# Reshaping a nanobody against a DUF4625 protein

The target is a DUF4625 domain-containing protein from Chitinophagaceae, possibly just one domain of it: MKSFLFLLACVVMVSCSEKENNDKEAPVVTLSSPTNNQVVSPGELRVKGMVTDNSYISQIHVEVHNAANAEVLHVHIHPTSKSYALDQPVMLQAGVKYKIKVIVDDPSANTTIAQVDISCN

The binder is a nanobody (VHH), which starts as: EVQLVESGGGLVQAGGSLRLSCAASGSTSPPYLQRWYRQAPGKQRELVASIYSSGRTEYVDSVKGRFTISRDNAENTLYLQMNSLKPEDTAVYYCWDLRWDDSGGQYWGQGTQVTVSS

A model of the two together, with the target as the first chain:
Amino acid sequence: MKSFLFLLACVVMVSCSEKENNDKEAPVVTLSSPTNNQVVSPGELRVKGMVTDNSYISQIHVEVHNAANAEVLHVHIHPTSKSYALDQPVMLQAGVKYKIKVIVDDPSANTTIAQVDISCN
Amino acid sequence: EVQLVESGGGLVQAGGSLRLSCAASGSTSPPYLQRWYRQAPGKQRELVASIYSSGRTEYVDSVKGRFTISRDNAENTLYLQMNSLKPEDTAVYYCWDLRWDDSGGQYWGQGTQVTVSS
Repeated sequence: MKSFLFLLACVVMVSCSEKENNDKEAPVVTLSSPTNNQVVSPGELRVKGMVTDNSYISQIHVEVHNAANAEVLHVHIHPTSKSYALDQPVMLQAGVKYKIKVIVDDPSANTTIAQVDISCN
Repeated sequence: EVQLVESGGGLVQAGGSLRLSCAASGSTSPPYLQRWYRQAPGKQRELVASIYSSGRTEYVDSVKGRFTISRDNAENTLYLQMNSLKPEDTAVYYCWDLRWDDSGGQYWGQGTQVTVSS
């Protein structure tokens, strides 16, 4: 008589498909000025906010475009810290609408974007 | 919703060339910022190249002069021309797209493998 137990293969092949990833959090960007849909006066506007990261901030881009998507400002900042107080001037023309983006990268290629739209009288 | 699909990867000898494409669907407006990233086994994903809506481009030092990022807005397609390939360029290449239309976020492709043999 045969005895037959073939044990089974465990199907346990559990996947090692865990997404190994960096545990670092993405940067945090908080704009304090201007606010979305704000109407501002012509002349100098200061784009203000705070950027933080739990390791350090690799780079910050401040981009301002008009309604035709023409570039009005492109500034590239390389902080060497875990926090950066953003205070970026930009010159605005009356009657123009603008889009402002602050794009922040950390060393792990995490990217955070803050965006506001404004109108200039 | 934007979807990104990469193509053009494969096996190539060192010194050879490949052109990667990233077709976008789900939006007709041009993207604000587009990038190629790559990730070799056991390494962090790294930025390779960026192209801004202005047409400005930026590259990591290790690919300057060898890789060219470009786009065709009529075809809604991002490209990476890779010349003078080296074994250390072996990685999965991902396209990345930033739009601020309805979800306010970043979009990633699924990746295409590039393998450079010595």

The site lies mostly on the target's β-strands. It includes a histidine-rich patch (His61, His65, His74, His76), the acids Glu63, Glu71 and Asp105, and a stretch running from Lys101 and Ile103 to Thr111 and Ile113. Residues are numbered sequentially along each chain, not by an antibody scheme.

All structures and outcomes here come from computational prediction and assessment of the interface, not from measurement. Each step is compared with the reference, the best design so far. The first reference is the starting nanobody, which cannot be placed reliably on the target, so its contacts are unknown.

## The aromatics of CDR1 and CDR3

The first step, Y32P, replaces the binder's Tyr32 in CDR1 with proline. The variant ranks lower, and its position on the target stays uncertain. Proline removes an aromatic ring and, following Pro30 and Pro31, further restricts the backbone. Either could be costly.

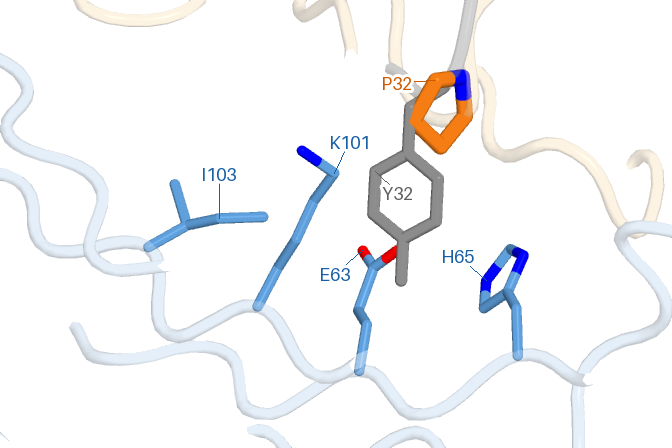
Y32P, with the old side chain in gray, the new one in orange, and target residues Glu63, His65, Lys101 and Ile103 in blue. Dashes in these pictures mark polar contacts in a single prediction; the text follows the consensus of the predictions, so the two can differ.

In CDR3, W100H trades the binder's Trp100 for a smaller, more polar ring. The ranking is essentially unchanged, and no dependable binding mode emerges. Histidine offers no evident advantage, so tryptophan stays.

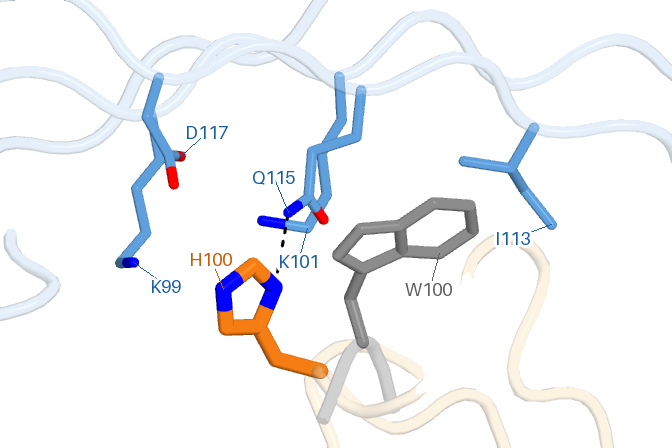
W100H beside target residues Lys99, Lys101, Ile113, Gln115 and Asp117.

## The CDR2 loop

R56L swaps the binder's long, positively charged Arg56 for leucine. This design is predicted to bind worse. It too lacks a reliable placement, so no particular contact can be blamed, though the charge may matter.

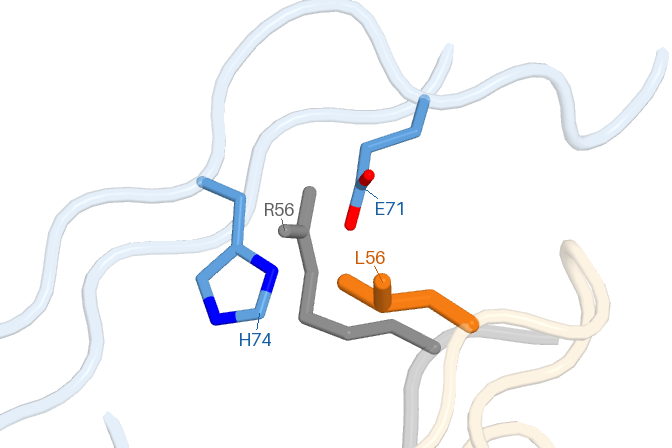
R56L with target residues Glu71 and His74.

R56H tries histidine at the same position, keeping some capacity for hydrogen bonding. It ranks below the reference, with the complex still unresolved. Histidine is shorter than arginine and mostly neutral, so polarity alone may not be enough.

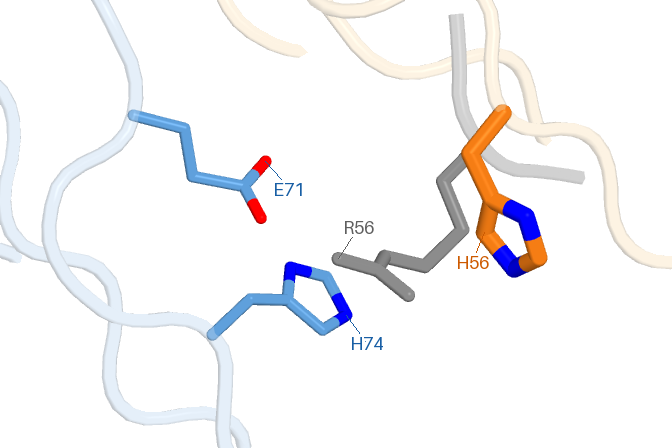
R56H with target residues Glu71 and His74.

Q34T/R56I puts β-branched side chains in place of the binder's Gln34 in CDR1 and Arg56 in CDR2. Predicted binding is weaker, and the placement remains doubtful. The result fits the other replacements of Arg56, but the two mutations cannot be separated.

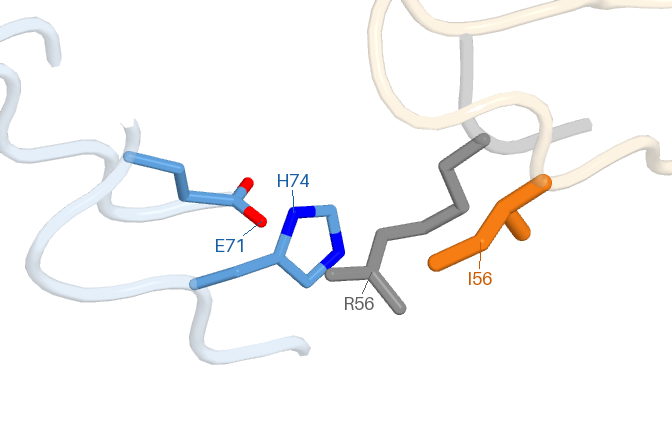
The R56I mutation of this pair, with target residues Glu71 and His74.

Y52L takes the ring and hydroxyl from the binder's Tyr52 while leaving a hydrophobic side chain. The design ranks lower and yields no trustworthy contacts. A broad, flat side chain may suit this position better than a branched one. The starting sequence is still the reference.

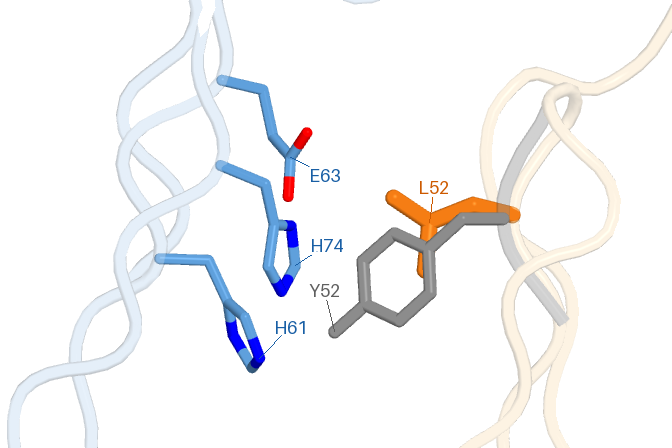
Y52L with target residues His61, Glu63 and His74.

## The CDR3 loop

W100F returns to the binder's Trp100, whose partners are unknown, with a single nonpolar ring. The variant ranks higher, and the complex now has a well-defined arrangement. Phe100 rests against the target's His65 and Asn69, while its backbone hydrogen-bonds to Lys101. Phenylalanine may fit where tryptophan is too bulky, while offering a more hydrophobic surface than histidine. W100F is carried forward as the new reference.

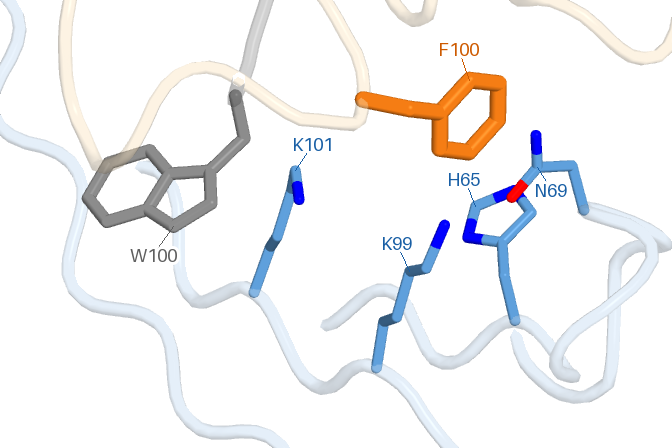
W100F, with the old binder laid onto the new pose, near target residues His65, Asn69, Lys99 and Lys101.

Next door, R99Y replaces the binder's Arg99, which only grazes the target's Lys101. The prediction is for weaker binding. Tyr99 finds no lasting partner. The binder's Phe100 gains contact with Lys101, but its framework Tyr37 loses a hydrogen bond to the target's Thr111. The cost may therefore be indirect, through a small shift in how the nanobody sits.

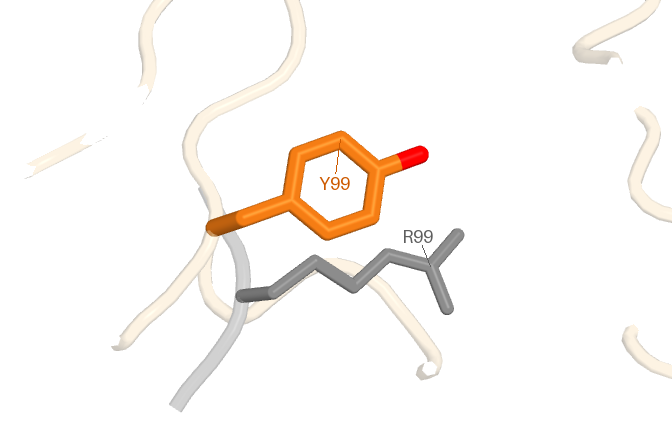
R99Y, with no target residue close enough to be drawn.

F100G removes the side chain that lies against the target's His65 and Asn69, from a residue whose backbone bonds to Lys101. The design ranks far lower, and the defined arrangement disappears. Glycine could in principle keep the backbone bond, but it has no ring to bury and probably loosens the loop.

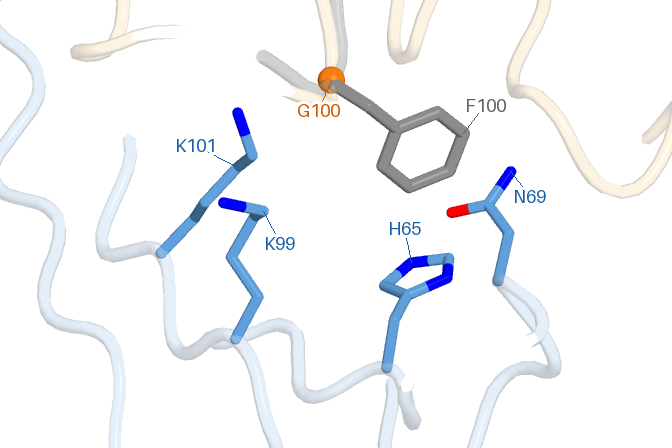
F100G with target residues His65, Asn69, Lys99 and Lys101.

## The histidine patch and the neighboring strands

E58T shortens the binder's Glu58 in CDR2, which hydrogen-bonds to the target's His61 and His74. Predicted binding falls sharply, and the nanobody can no longer be placed with confidence. A carboxylate is a good partner for histidines, whether they are neutral or protonated. Threonine has no charge and probably cannot reach them.

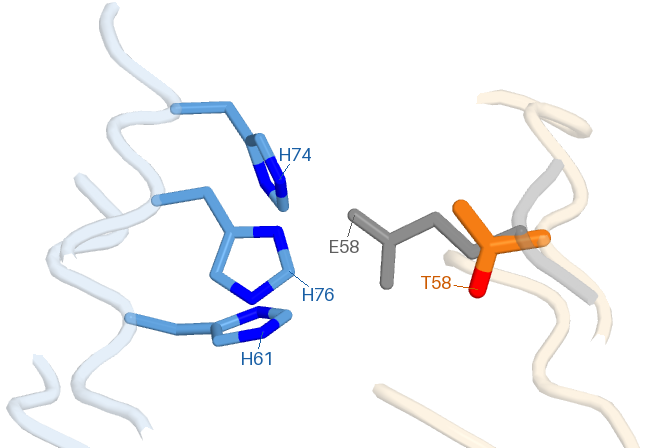
E58T with target residues His61, His74 and His76.

Y52W enlarges the binder's Tyr52, which hydrogen-bonds to the target's His61 and leans on Glu63 and His74. This design ranks far higher. Trp52 gives up the bond to His61 but lies across His61, Glu63 and His74 and extends to Ile103. The broader ring likely covers this strand surface well enough to outweigh the lost hydroxyl. The reference now carries Y52W/W100F.

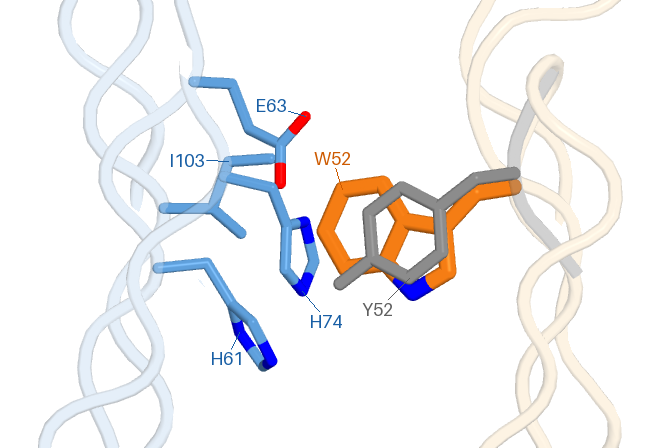
Y52W with target residues His61, Glu63, His74 and Ile103.

In CDR1, R35N replaces the binder's Arg35, which forms a salt bridge with the target's Asp105 and a hydrogen bond with Thr111. The variant is predicted to bind much worse and has no dependable placement. Asparagine can hydrogen-bond, but it lacks the length and positive charge that presumably let arginine engage both partners.

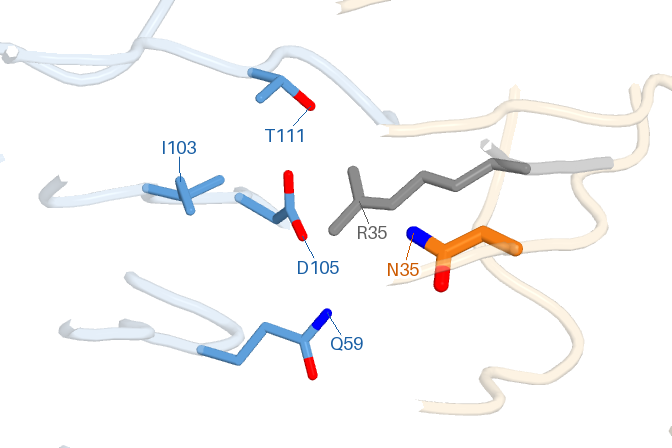
R35N with target residues Gln59, Ile103, Asp105 and Thr111.

W52S puts a small polar residue in place of the binder's Trp52, which covers the target's His61, Glu63, His74 and Ile103. It ranks lower. Ser52 hydrogen-bonds to the target's Glu71, and the interface rearranges. The backbone of the binder's Pro31 bonds to Asn69, and its Tyr32 bonds to the backbones of the target's Glu63 and Lys99.

Meanwhile the binder's Tyr32 leaves Ile103, its Arg35 loses the bond to Thr111, and its Glu58 no longer presses against His61. The new hydrogen bonds apparently do not repay these losses and the missing ring, which agrees with the earlier leucine result at position 52.

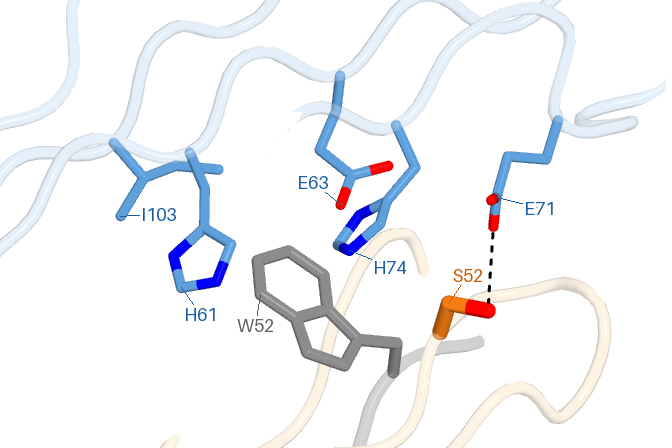
W52S with target residues His61, Glu63, Glu71, His74 and Ile103.

R35S/F100G trims two binder side chains: Arg35, paired with the target's Asp105 and Thr111, and Phe100, set against His65 and Asn69. The design drops far below the reference, and its binding mode becomes uncertain. F100G alone was very costly in an earlier reference, as was asparagine at position 35, but the share due to serine is unknown.

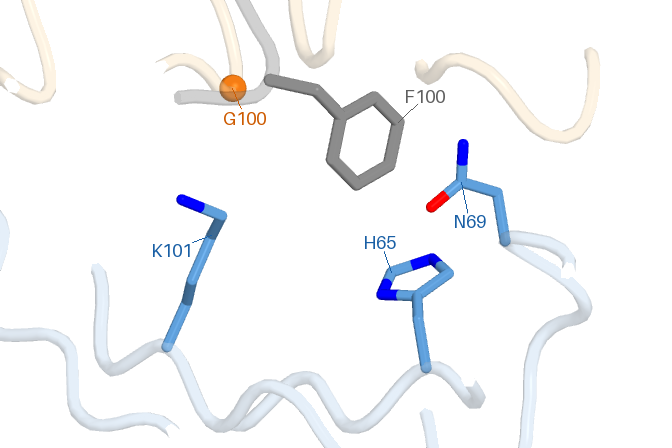
The F100G mutation of this pair, with the variant laid onto the earlier design's pose, near target residues His65, Asn69 and Lys101.

## Across the CDR loops

G104P stiffens CDR3 at the binder's Gly104, which only brushes the target's Ile113 and Gln115. The variant ranks about level with the reference. Pro104 makes no persistent contact, suggesting that this peripheral position tolerates proline without profiting from it. The mutation is not kept.

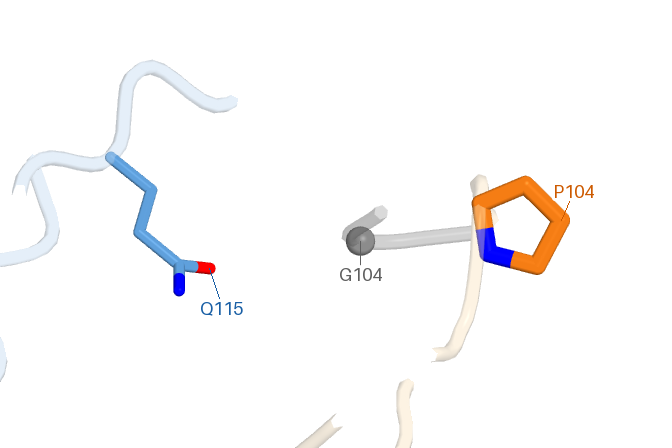
G104P with target residue Gln115.

L33M/R56S changes the binder's Leu33, in marginal contact with the target's Ile103, and its Arg56, which forms a salt bridge with Glu71 and lies against His74. Together they are predicted to bind far worse. Met33 settles against Ile103, but the binder's Trp52 loses that residue, and Ser56 holds on to nothing. The binder's Arg45 gains a hydrogen bond to the backbone of the target's Ala109. The missing salt bridge is a plausible cause, although methionine may also crowd Trp52, and neither mutation is tested alone.

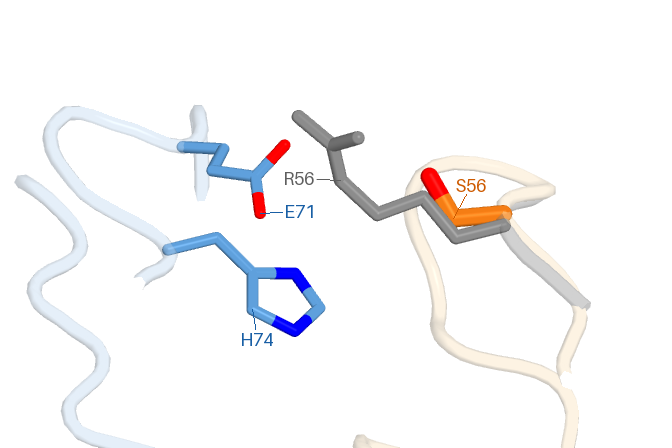
The R56S mutation of this pair, with target residues Glu71 and His74.

R56Y offers an aromatic ring in place of the binder's Arg56, the partner of the target's Glu71 and His74. It ranks lower. Tyr56 keeps the contact with His74 but cannot form the salt bridge. Leucine, histidine, isoleucine and serine also lack a dependable positive charge, so the need to pair with Glu71 is an explanation that fits every variant at this position.

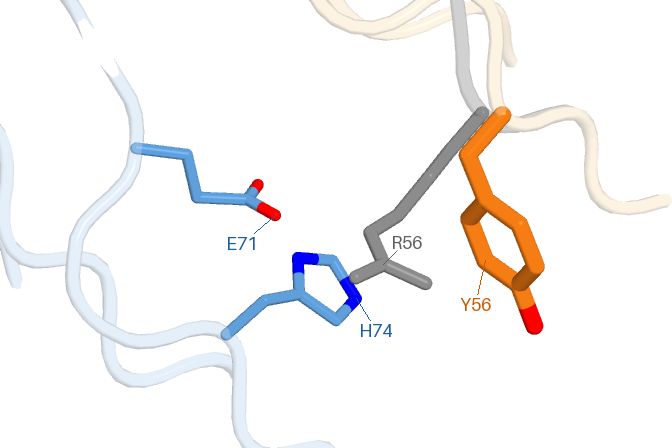
R56Y with target residues Glu71 and His74.

Y32R puts a positive charge at the binder's Tyr32, whose ring nestles among the target's Glu63, His65, Lys101 and Ile103. Predicted binding is much weaker, and the model no longer settles on a placement. Arginine might pair with Glu63, but it would also approach the like charge of Lys101. Since proline also ranks lower here, the simplest inference is that this mixed surface favors the aromatic ring.

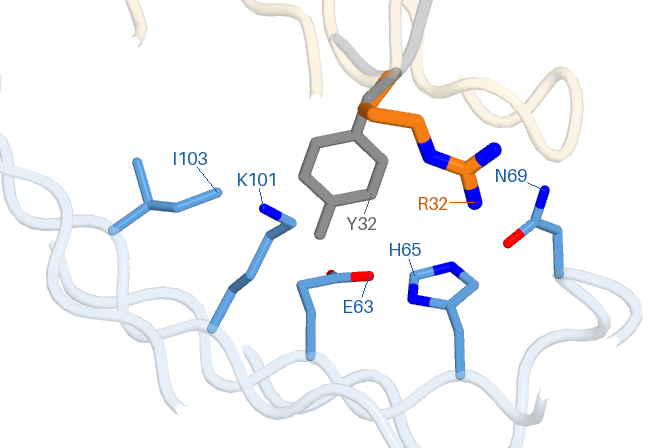
Y32R, with the variant laid onto the earlier design's pose, near target residues Glu63, His65, Asn69, Lys101 and Ile103.

T28D/S103G changes the binder's Thr28 in CDR1 and Ser103 in CDR3, neither of which has a steady partner on the target. The pair ranks higher and becomes the reference. Asp28 and Gly103 make no lasting contact either, and the differences appear elsewhere.

The binder's Trp52 gains a hydrogen bond to the target's Glu63, its Glu58 comes up against His76, and its Phe100 reaches Ile113. In exchange, the binder's Tyr32 and Trp52 leave Ile103, and its Tyr37 loses the bond to Thr111. Altered loop shapes may be reseating the nanobody, but the contacts do not clearly explain the gain, and neither mutation can be credited alone.

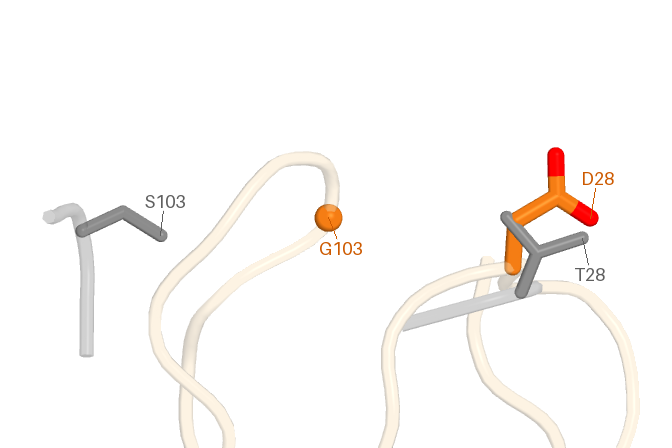
T28D/S103G, with the old binder laid onto the new pose and no target residue close enough to be drawn.

## What the target wants from a binder

The best design carries T28D/Y52W/W100F/S103G. It ranks far above the start and has a confidently predicted interface: EVQLVESGGGLVQAGGSLRLSCAASGSDSPPYLQRWYRQAPGKQRELVASIWSSGRTEYVDSVKGRFTISRDNAENTLYLQMNSLKPEDTAVYYCWDLRFDDGGGQYWGQGTQVTVSS

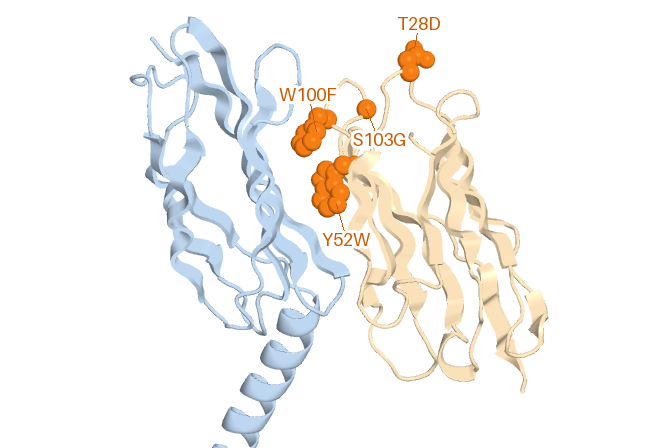
The whole final complex, with the target in pale blue, the binder in pale orange, and side chains that differ from the start as orange spheres.

The predictions favor aromatic rings laid across the target's strands, each sized for its position. Binder position 52 does best with tryptophan, which covers His61, Glu63 and His74 and hydrogen-bonds to Glu63. Position 100 prefers phenylalanine, which ends up against Lys101 and Ile113. Position 32 favors its tyrosine, which bonds to Glu63 and contacts His65 and Lys101.

Around the rings, the predictions favor long, charged side chains with matching partners. The binder's Arg35 pairs with the target's Asp105 and bonds to Thr111, its Arg56 pairs with Glu71, and its Glu58 bonds to His61 and His76.

Other binder residues support the modelled interface but are never varied. In CDR3, Trp96, Leu98 and Gln106 cover the target's Thr111 and Ile113. In the framework, Tyr37, Arg45 and Trp108 gather around the target's Ala109, and Gln44 bonds to Ser108.

The changes to avoid, on these predictions, are those that remove the ring at binder position 32, 52 or 100, or the charge at 35, 56 or 58. Scattered new hydrogen bonds do not appear to replace a well-placed ring. Loop positions with little or no target contact still deserve attention, since changing them can leave the ranking level, lower it or raise it, apparently by shifting how the main contacts sit.